# Editing a nanobody against a thioredoxin-like fold

A site made of a strand, a loop and a neighbouring helix poses a mixed chemical problem: a binder must accommodate backbone polar groups, hydrophobic side chains and charges close together. Here the site belonged to a thioredoxin-like fold domain-containing protein from Bacteria candidate phyla, and the binder was a 126-residue nanobody. All structures and effects on binding were computed, so they are presumably reasonable estimates but are not measurements.

Target sequence: MKKVILLFGNWSKESQEVKEFWLKMKKTKKFDLKIFDVSTKEGADLMDRYEVSVIPVTIIDGEIKFIGIPDIKTVEEIFDEEG

Starting nanobody: QVQLVESGGGLVQAGGSLRLSCAASGRTRSILTMGWFRQAPGKEREIVGAINRSNGNTYYADSVRGRVTISRDYAQNTVYLQMNSLKPEDTAVYYCAASTVYFSNGPQMPGVKLYWGQGTQVTVSS

Structure prediction before any mutation:
Amino acid sequence: MKKVILLFGNWSKESQEVKEFWLKMKKTKKFDLKIFDVSTKEGADLMDRYEVSVIPVTIIDGEIKFIGIPDIKTVEEIFDEEG
Amino acid sequence: QVQLVESGGGLVQAGGSLRLSCAASGRTRSILTMGWFRQAPGKEREIVGAINRSNGNTYYADSVRGRVTISRDYAQNTVYLQMNSLKPEDTAVYYCAASTVYFSNGPQMPGVKLYWGQGTQVTVSS
Repeated sequence: MKKVILLFGNWSKESQEVKEFWLKMKKTKKFDLKIFDVSTKEGADLMDRYEVSVIPVTIIDGEIKFIGIPDIKTVEEIFDEEG
Repeated sequence: QVQLVESGGGLVQAGGSLRLSCAASGRTRSILTMGWFRQAPGKEREIVGAINRSNGNTYYADSVRGRVTISRDYAQNTVYLQMNSLKPEDTAVYYCAASTVYFSNGPQMPGVKLYWGQGTQVTVSS
């Protein structure tokens, strides 16, 4: 089961689009989704841990996979590797 | 463990064209983006452009303004850089690069792992 982390900024239009993308994906795919606002301590710590300085960023199974708006075809390829 | 091998570099006269190829091998299924960087003598390495493997969307640096095209073969293991209207300022070592990250607005993020080829020299004479 994939574990998806979204690092976003509540003030960012692009971040809100990515948040909606992942919430919609939850309706059709099984995965764990955690969303962190980078203005919080947890979000800031994750930004530091993954050495990222831009948002939005999507991390899947502990690896950065998307910077910016995800692509549905690419998401499907990543999820097709599930065991 | 991805290996990238560039080819197609060489000497070309100003105004000419050249096509670079990059063949990827090894664990290529995790690669989501491939692209080209270049480094002229005494200058920093700069992006030329990139292509996302699954959807084929491309990004180009402003410095190459409609003079280059990145394409891929359907197996998605080889990418090409078509360069037209070449200028002496395009003289550089050109590097193929690959990433396990999808970039919606082109590669701009430090801290992600990039795989690099050894580079191929392009020399544009006047």

Numbering is sequential along each chain, with no antibody scheme applied. Initially, the nanobody's CDR3 lay along the target's Ile64–Ile67 strand and the following loop, while CDR1 and CDR2 met the region from Asp71 to Glu77. Each round edited the best nanobody so far, called the parent sequence.

## 1. V101T + Y102E

In CDR3, Val101 rested against target Ile64, Phe66 and Ile67. Tyr102 formed backbone-to-backbone hydrogen bonds with target Lys65 and Ile67 and contacted Phe66, Asp71 and Thr74. The binder with V101T + Y102E was predicted to underperform the parent sequence by a wide margin. No reliable complex emerged, plausibly because polar and charged groups suited this hydrophobic patch poorly.

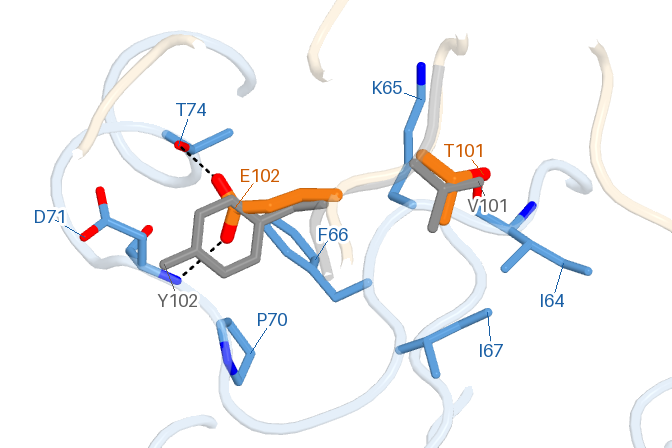
V101T + Y102E near target Ile64–Ile67, Asp71 and Thr74, with old side chains gray, new ones orange and target residues blue. Throughout, dashed lines are the polar contacts of just the one model drawn; the text counts only contacts that most of the models share.

## 2. S54E + F103W + S104P

CDR2 Ser54 hydrogen-bonded to target Lys73 and Glu77 and touched Thr74. In CDR3, Phe103 lay on target Ile67, and Ser104 hydrogen-bonded to the backbone of Ile67 and Ile69. The predicted effect on binding was strongly negative, and the binder could not be placed with confidence. Proline lacks the backbone NH used in strand pairing, and glutamate might repel target Glu77, but neither edit was tested alone.

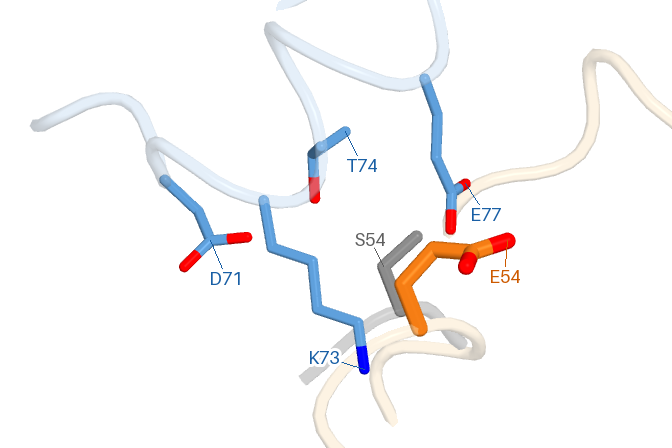
S54E near target Asp71, Lys73, Thr74 and Glu77, with the variant overlaid on the earlier pose.

## 3. L32R + Y102W

CDR1 Leu32 touched target Thr74, as did the strand-pairing Tyr102. Relative to the parent sequence, L32R + Y102W greatly weakened the modelled association. The binding mode became uncertain; two larger side chains may have crowded the same surface.

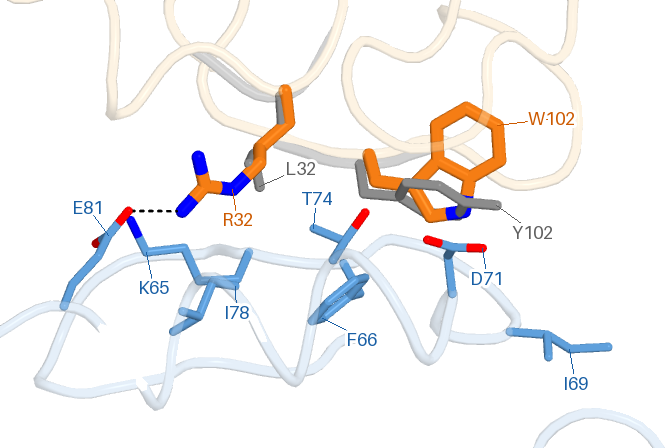
L32R + Y102W near target Phe66, Asp71, Thr74 and Ile78.

## 4. Y102F

This edit removed only the hydroxyl of Tyr102, which sat against target Phe66, Asp71 and Thr74. It impaired predicted binding. Phenylalanine kept the same packing partners and backbone hydrogen bonds, so the contacts did not explain the loss. The hydroxyl may suit the polar surroundings of target Asp71 and Thr74.

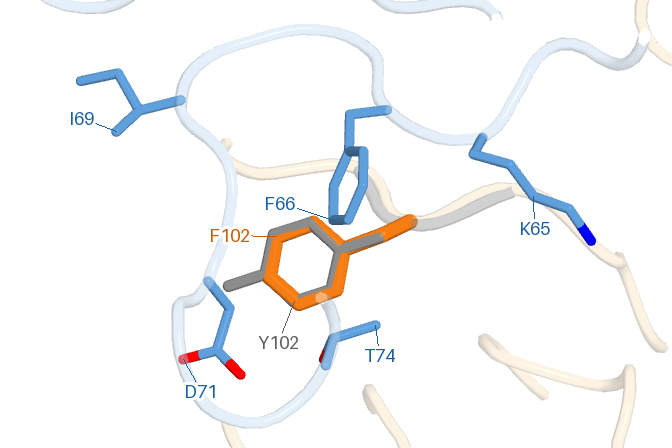
Y102F near target Phe66, Asp71 and Thr74.

## 5. S54T + V101I

Each edit added a carbon, one to Ser54 beside target Lys73, Thr74 and Glu77, the other to Val101 on the target strand. Applied to the parent sequence, the pair favored predicted binding and was carried forward. Thr54 kept the backbone hydrogen bond to target Lys73 and exchanged the Glu77 bond for one to Thr74, while Ile101 kept valine's partners. A better fit against the helix was plausible, although the contributions were not separated.

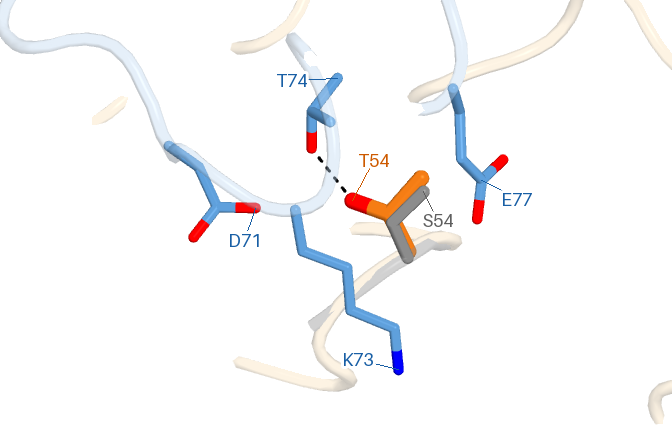
S54T near target Lys73, Thr74 and Glu77.

## 6. L32Y + F103I

Leu32 lay against target Thr74, and Phe103 against target Ile67. The binder with L32Y + F103I was predicted to fall far short of the parent sequence. Both new residues retained those partners, but binder Thr54 lost its contacts with target Lys73 and Thr74, suggesting that CDR2 had shifted away from the helix.

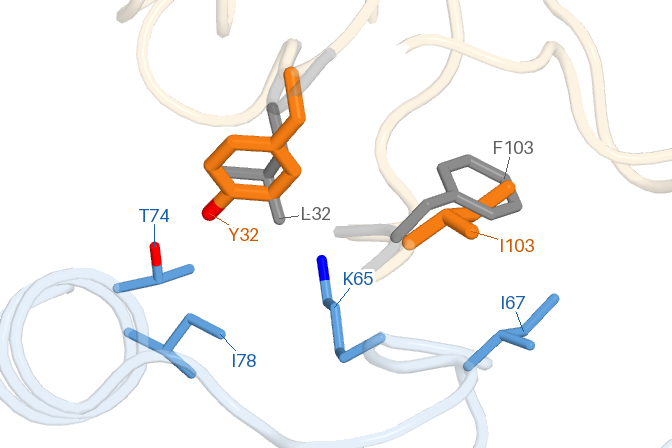
L32Y + F103I near target Ile67, Thr74 and Ile78.

## 7. R29S

CDR1 Arg29 had no persistent target contact. The computed effect of R29S on binding was essentially neutral, and the parent sequence was retained. Serine likewise made no lasting contact, consistent with a peripheral position.

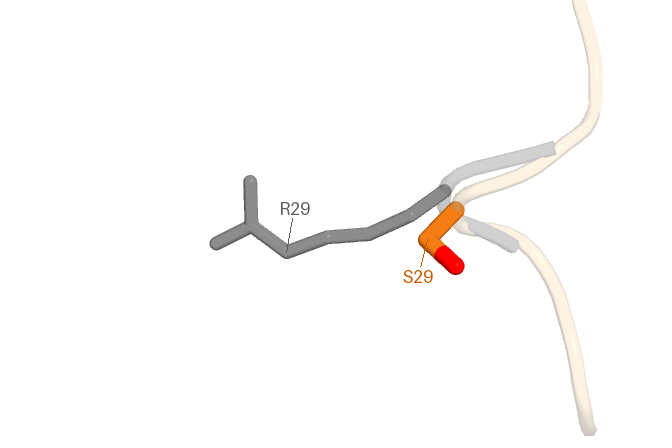
R29S, with no target residue close enough to be drawn.

## 8. R29F + I101V + F103I

Arg29 lay clear of the target, Ile101 contacted target Ile64, Phe66 and Ile67, and Phe103 contacted Ile67. Relative to the parent sequence, these edits sharply weakened the predicted association. Val101 kept its partners, but Phe29 only grazed target Glu81, and Ile103 only grazed Ile67. Binder Asn105 gained a hydrogen bond to target Glu14. Looser packing at 103 may have contributed, though these small changes hardly explained so large a loss.

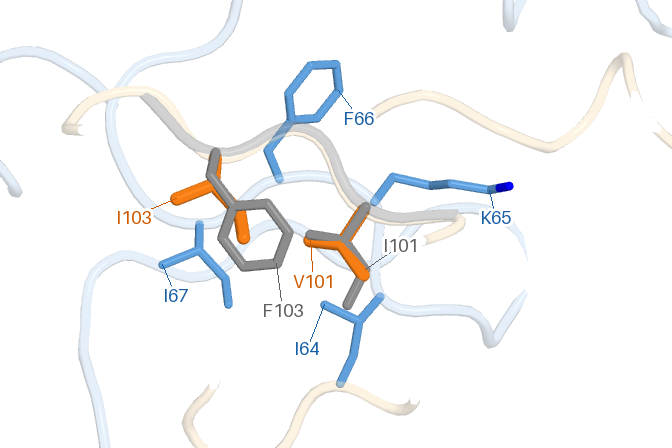
I101V + F103I near target Ile64–Ile67.

## 9. I101V + F103I + P107A

The same edits to the strand-facing Ile101 and Phe103 were combined with one at CDR3 Pro107, which had no stable target contact. The combination improved predicted binding and became the parent sequence. Val101 additionally reached target Lys65, and binder Ile103, Gln108 and Val112 all lay against target Ile67. Binder Ser104 also gained a hydrogen bond to that residue's backbone.

Ala107 remained out of contact, so removing proline may have let CDR3 settle onto the strand. However, this variant also differed from round 8 in retaining Arg29.

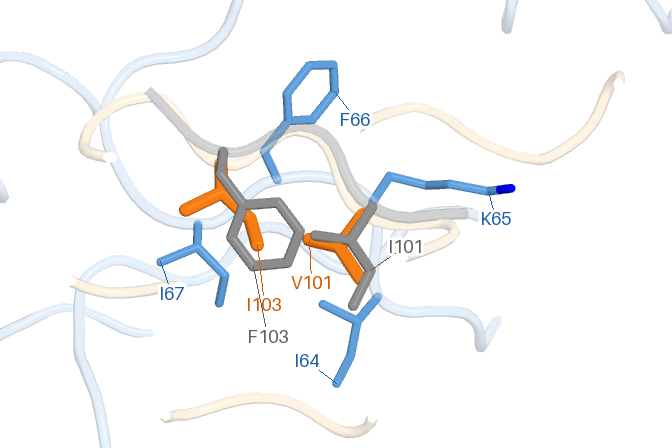
I101V + F103I near target Ile64, Lys65, Phe66 and Ile67.

## 10. L32Y + A107P + Q108Y

Leu32 touched target Thr74, Ala107 had no steady partner, and Gln108 touched target Ile67. Applied to the parent sequence, these edits strongly disfavored modelled binding. Tyr32 reached target Thr74 and Ile78, but neither Pro107 nor Tyr108 held a contact. Binder Val101 lost target Lys65, Tyr102 lost target Thr74, and Ser104 lost a hydrogen bond to target Ile67. New contacts elsewhere, including a salt bridge from binder Arg27 to target Glu63, apparently did not compensate for a disturbed CDR3.

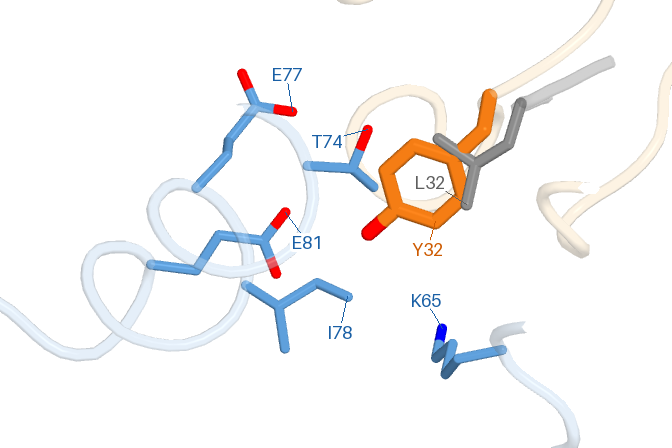
L32Y near target Thr74, Glu77, Ile78 and Glu81.

## 11. L32Y

Leu32, the neighbour of target Thr74, was now edited alone. The binder with L32Y was predicted to outbind the parent sequence and replaced it. Tyr32 packed against target Thr74 and Ile78 and hydrogen-bonded to Glu77, so the ring probably helped by covering more of the helix.

This implicated A107P, Q108Y or both in the round 10 loss. The poorly performing variants of rounds 6, 8 and 10 all combined Ile103 with Pro107, hinting that those residues were incompatible.

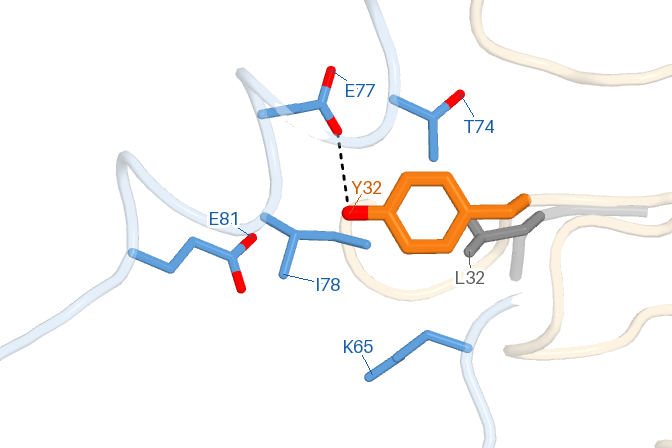
L32Y near target Thr74, Glu77 and Ile78.

## 12. R29I + R53T + S104T

Arg29 now brushed target Glu77 and Glu81, CDR2 Arg53 formed a salt bridge with Glu77, and Ser104 fitted against the target's Ile67–Ile69 segment. The predicted effect on binding was strongly negative. No dependable pose was found. Removing positive charge beside the acidic helix, or adding a branch against the target loop, could each have been responsible.

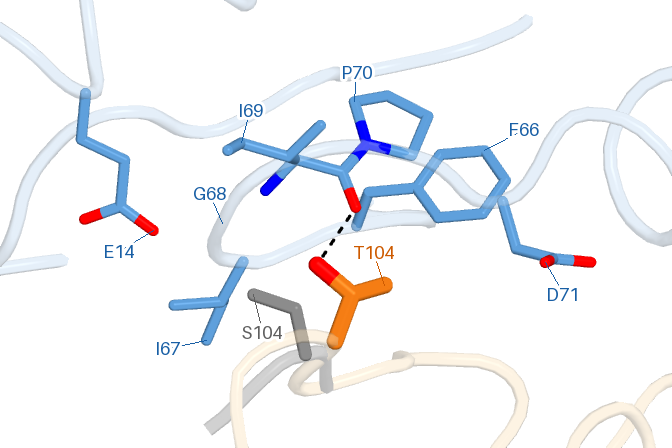
S104T near target Ile67, Gly68 and Ile69.

## 13. Y102R + S104D

Tyr102 and Ser104 supplied the backbone pairing with target Lys65 and Ile67. Relative to the parent sequence, Y102R + S104D greatly weakened the computed association. The complex was not confidently modelled. Arginine may have replaced the ring poorly, and aspartate cannot donate a side-chain hydrogen bond to a backbone carbonyl as serine can.

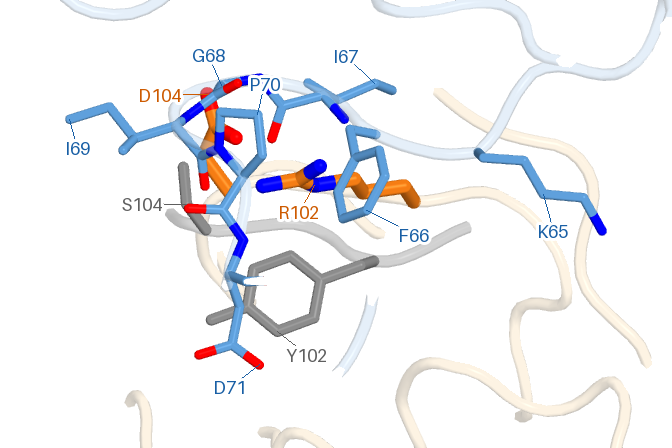
Y102R + S104D near target Lys65–Asp71, with the variant overlaid on the earlier pose.

## 14. Y32K + R53L + T54L

Tyr32 and Arg53 both engaged target Glu77, while Thr54 hydrogen-bonded to target Lys73 and Thr74. The three edits severely impaired predicted binding, leaving no trustworthy pose. Together they removed a ring, a salt-bridging group and a small hydroxyl side chain, probably undoing much of the hold on the helix.

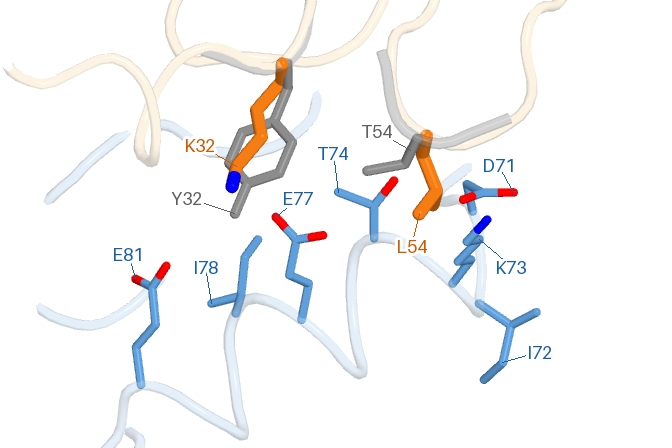
Y32K + T54L near target Lys73, Thr74, Glu77 and Ile78, with the variant overlaid on the earlier pose.

## 15. Y32F

Tyr32 covered target Thr74 and Ile78 and hydrogen-bonded to Glu77. Applied to the parent sequence, Y32F was predicted to be roughly binding-neutral, and tyrosine was kept. Phe32 preserved the packing without the hydrogen bond, suggesting that the ring mattered more than the hydroxyl.

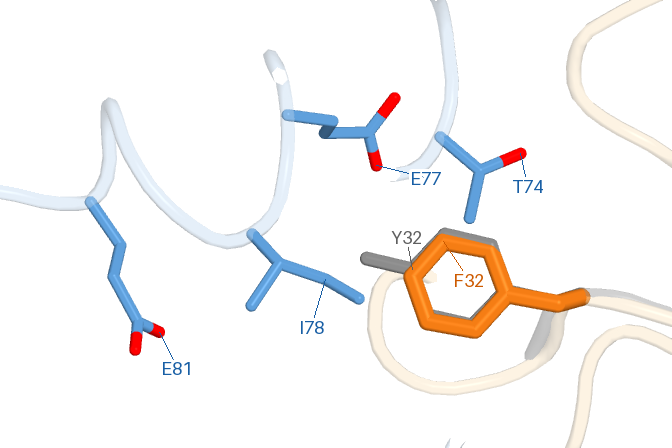
Y32F near target Thr74, Glu77 and Ile78.

## 16. V101L + Y102H

Val101 lay along target Ile64–Ile67, and Tyr102 paired with that strand while contacting Phe66, Asp71 and Thr74. The binder with V101L + Y102H was predicted to perform far worse than the parent sequence. Its placement was uncertain. Leucine lacks valine's strand-favoring β-branch, and histidine offers a smaller, more polar ring; either could have mattered.

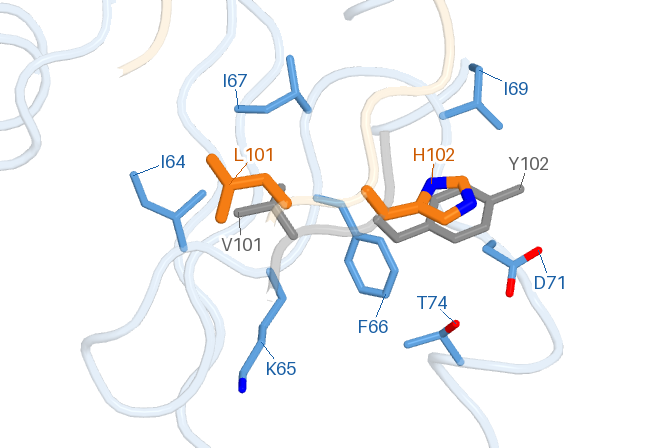
V101L + Y102H near target Ile64–Ile67, Asp71 and Thr74.

## The resulting design and the target's preferences

The best design, from round 11, differed from the start by L32Y + S54T + F103I + P107A. It had a confidently modelled interface and was predicted to bind far better than the starting nanobody.

Final nanobody: QVQLVESGGGLVQAGGSLRLSCAASGRTRSIYTMGWFRQAPGKEREIVGAINRTNGNTYYADSVRGRVTISRDYAQNTVYLQMNSLKPEDTAVYYCAASTVYISNGAQMPGVKLYWGQGTQVTVSS

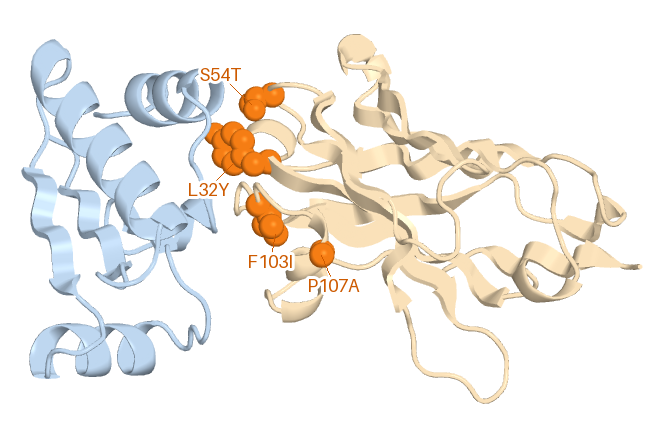
The final complex, with the target pale blue, the binder pale orange and side chains differing from the start as orange spheres.

Along the target strand and loop, the predictions favored backbone pairing through binder positions 102 and 104. Tyrosine was preferred at 102, even over phenylalanine. Valine or isoleucine suited 101, and the small Ser104 was best left in place, although it was never edited alone. Ile103 fared well only alongside Ala107.

On the target helix, the predictions favored an aromatic ring at binder position 32, covering Thr74 and Ile78, and a small hydroxyl residue at 54. Binder Arg53 paired with target Glu77 and binder Asn55 with target Asp71, though neither contribution was isolated.

Combined edits suggested avoiding charge at binder positions 32, 102 and 104, long side chains at 54, proline at 104, and Pro107 together with Ile103.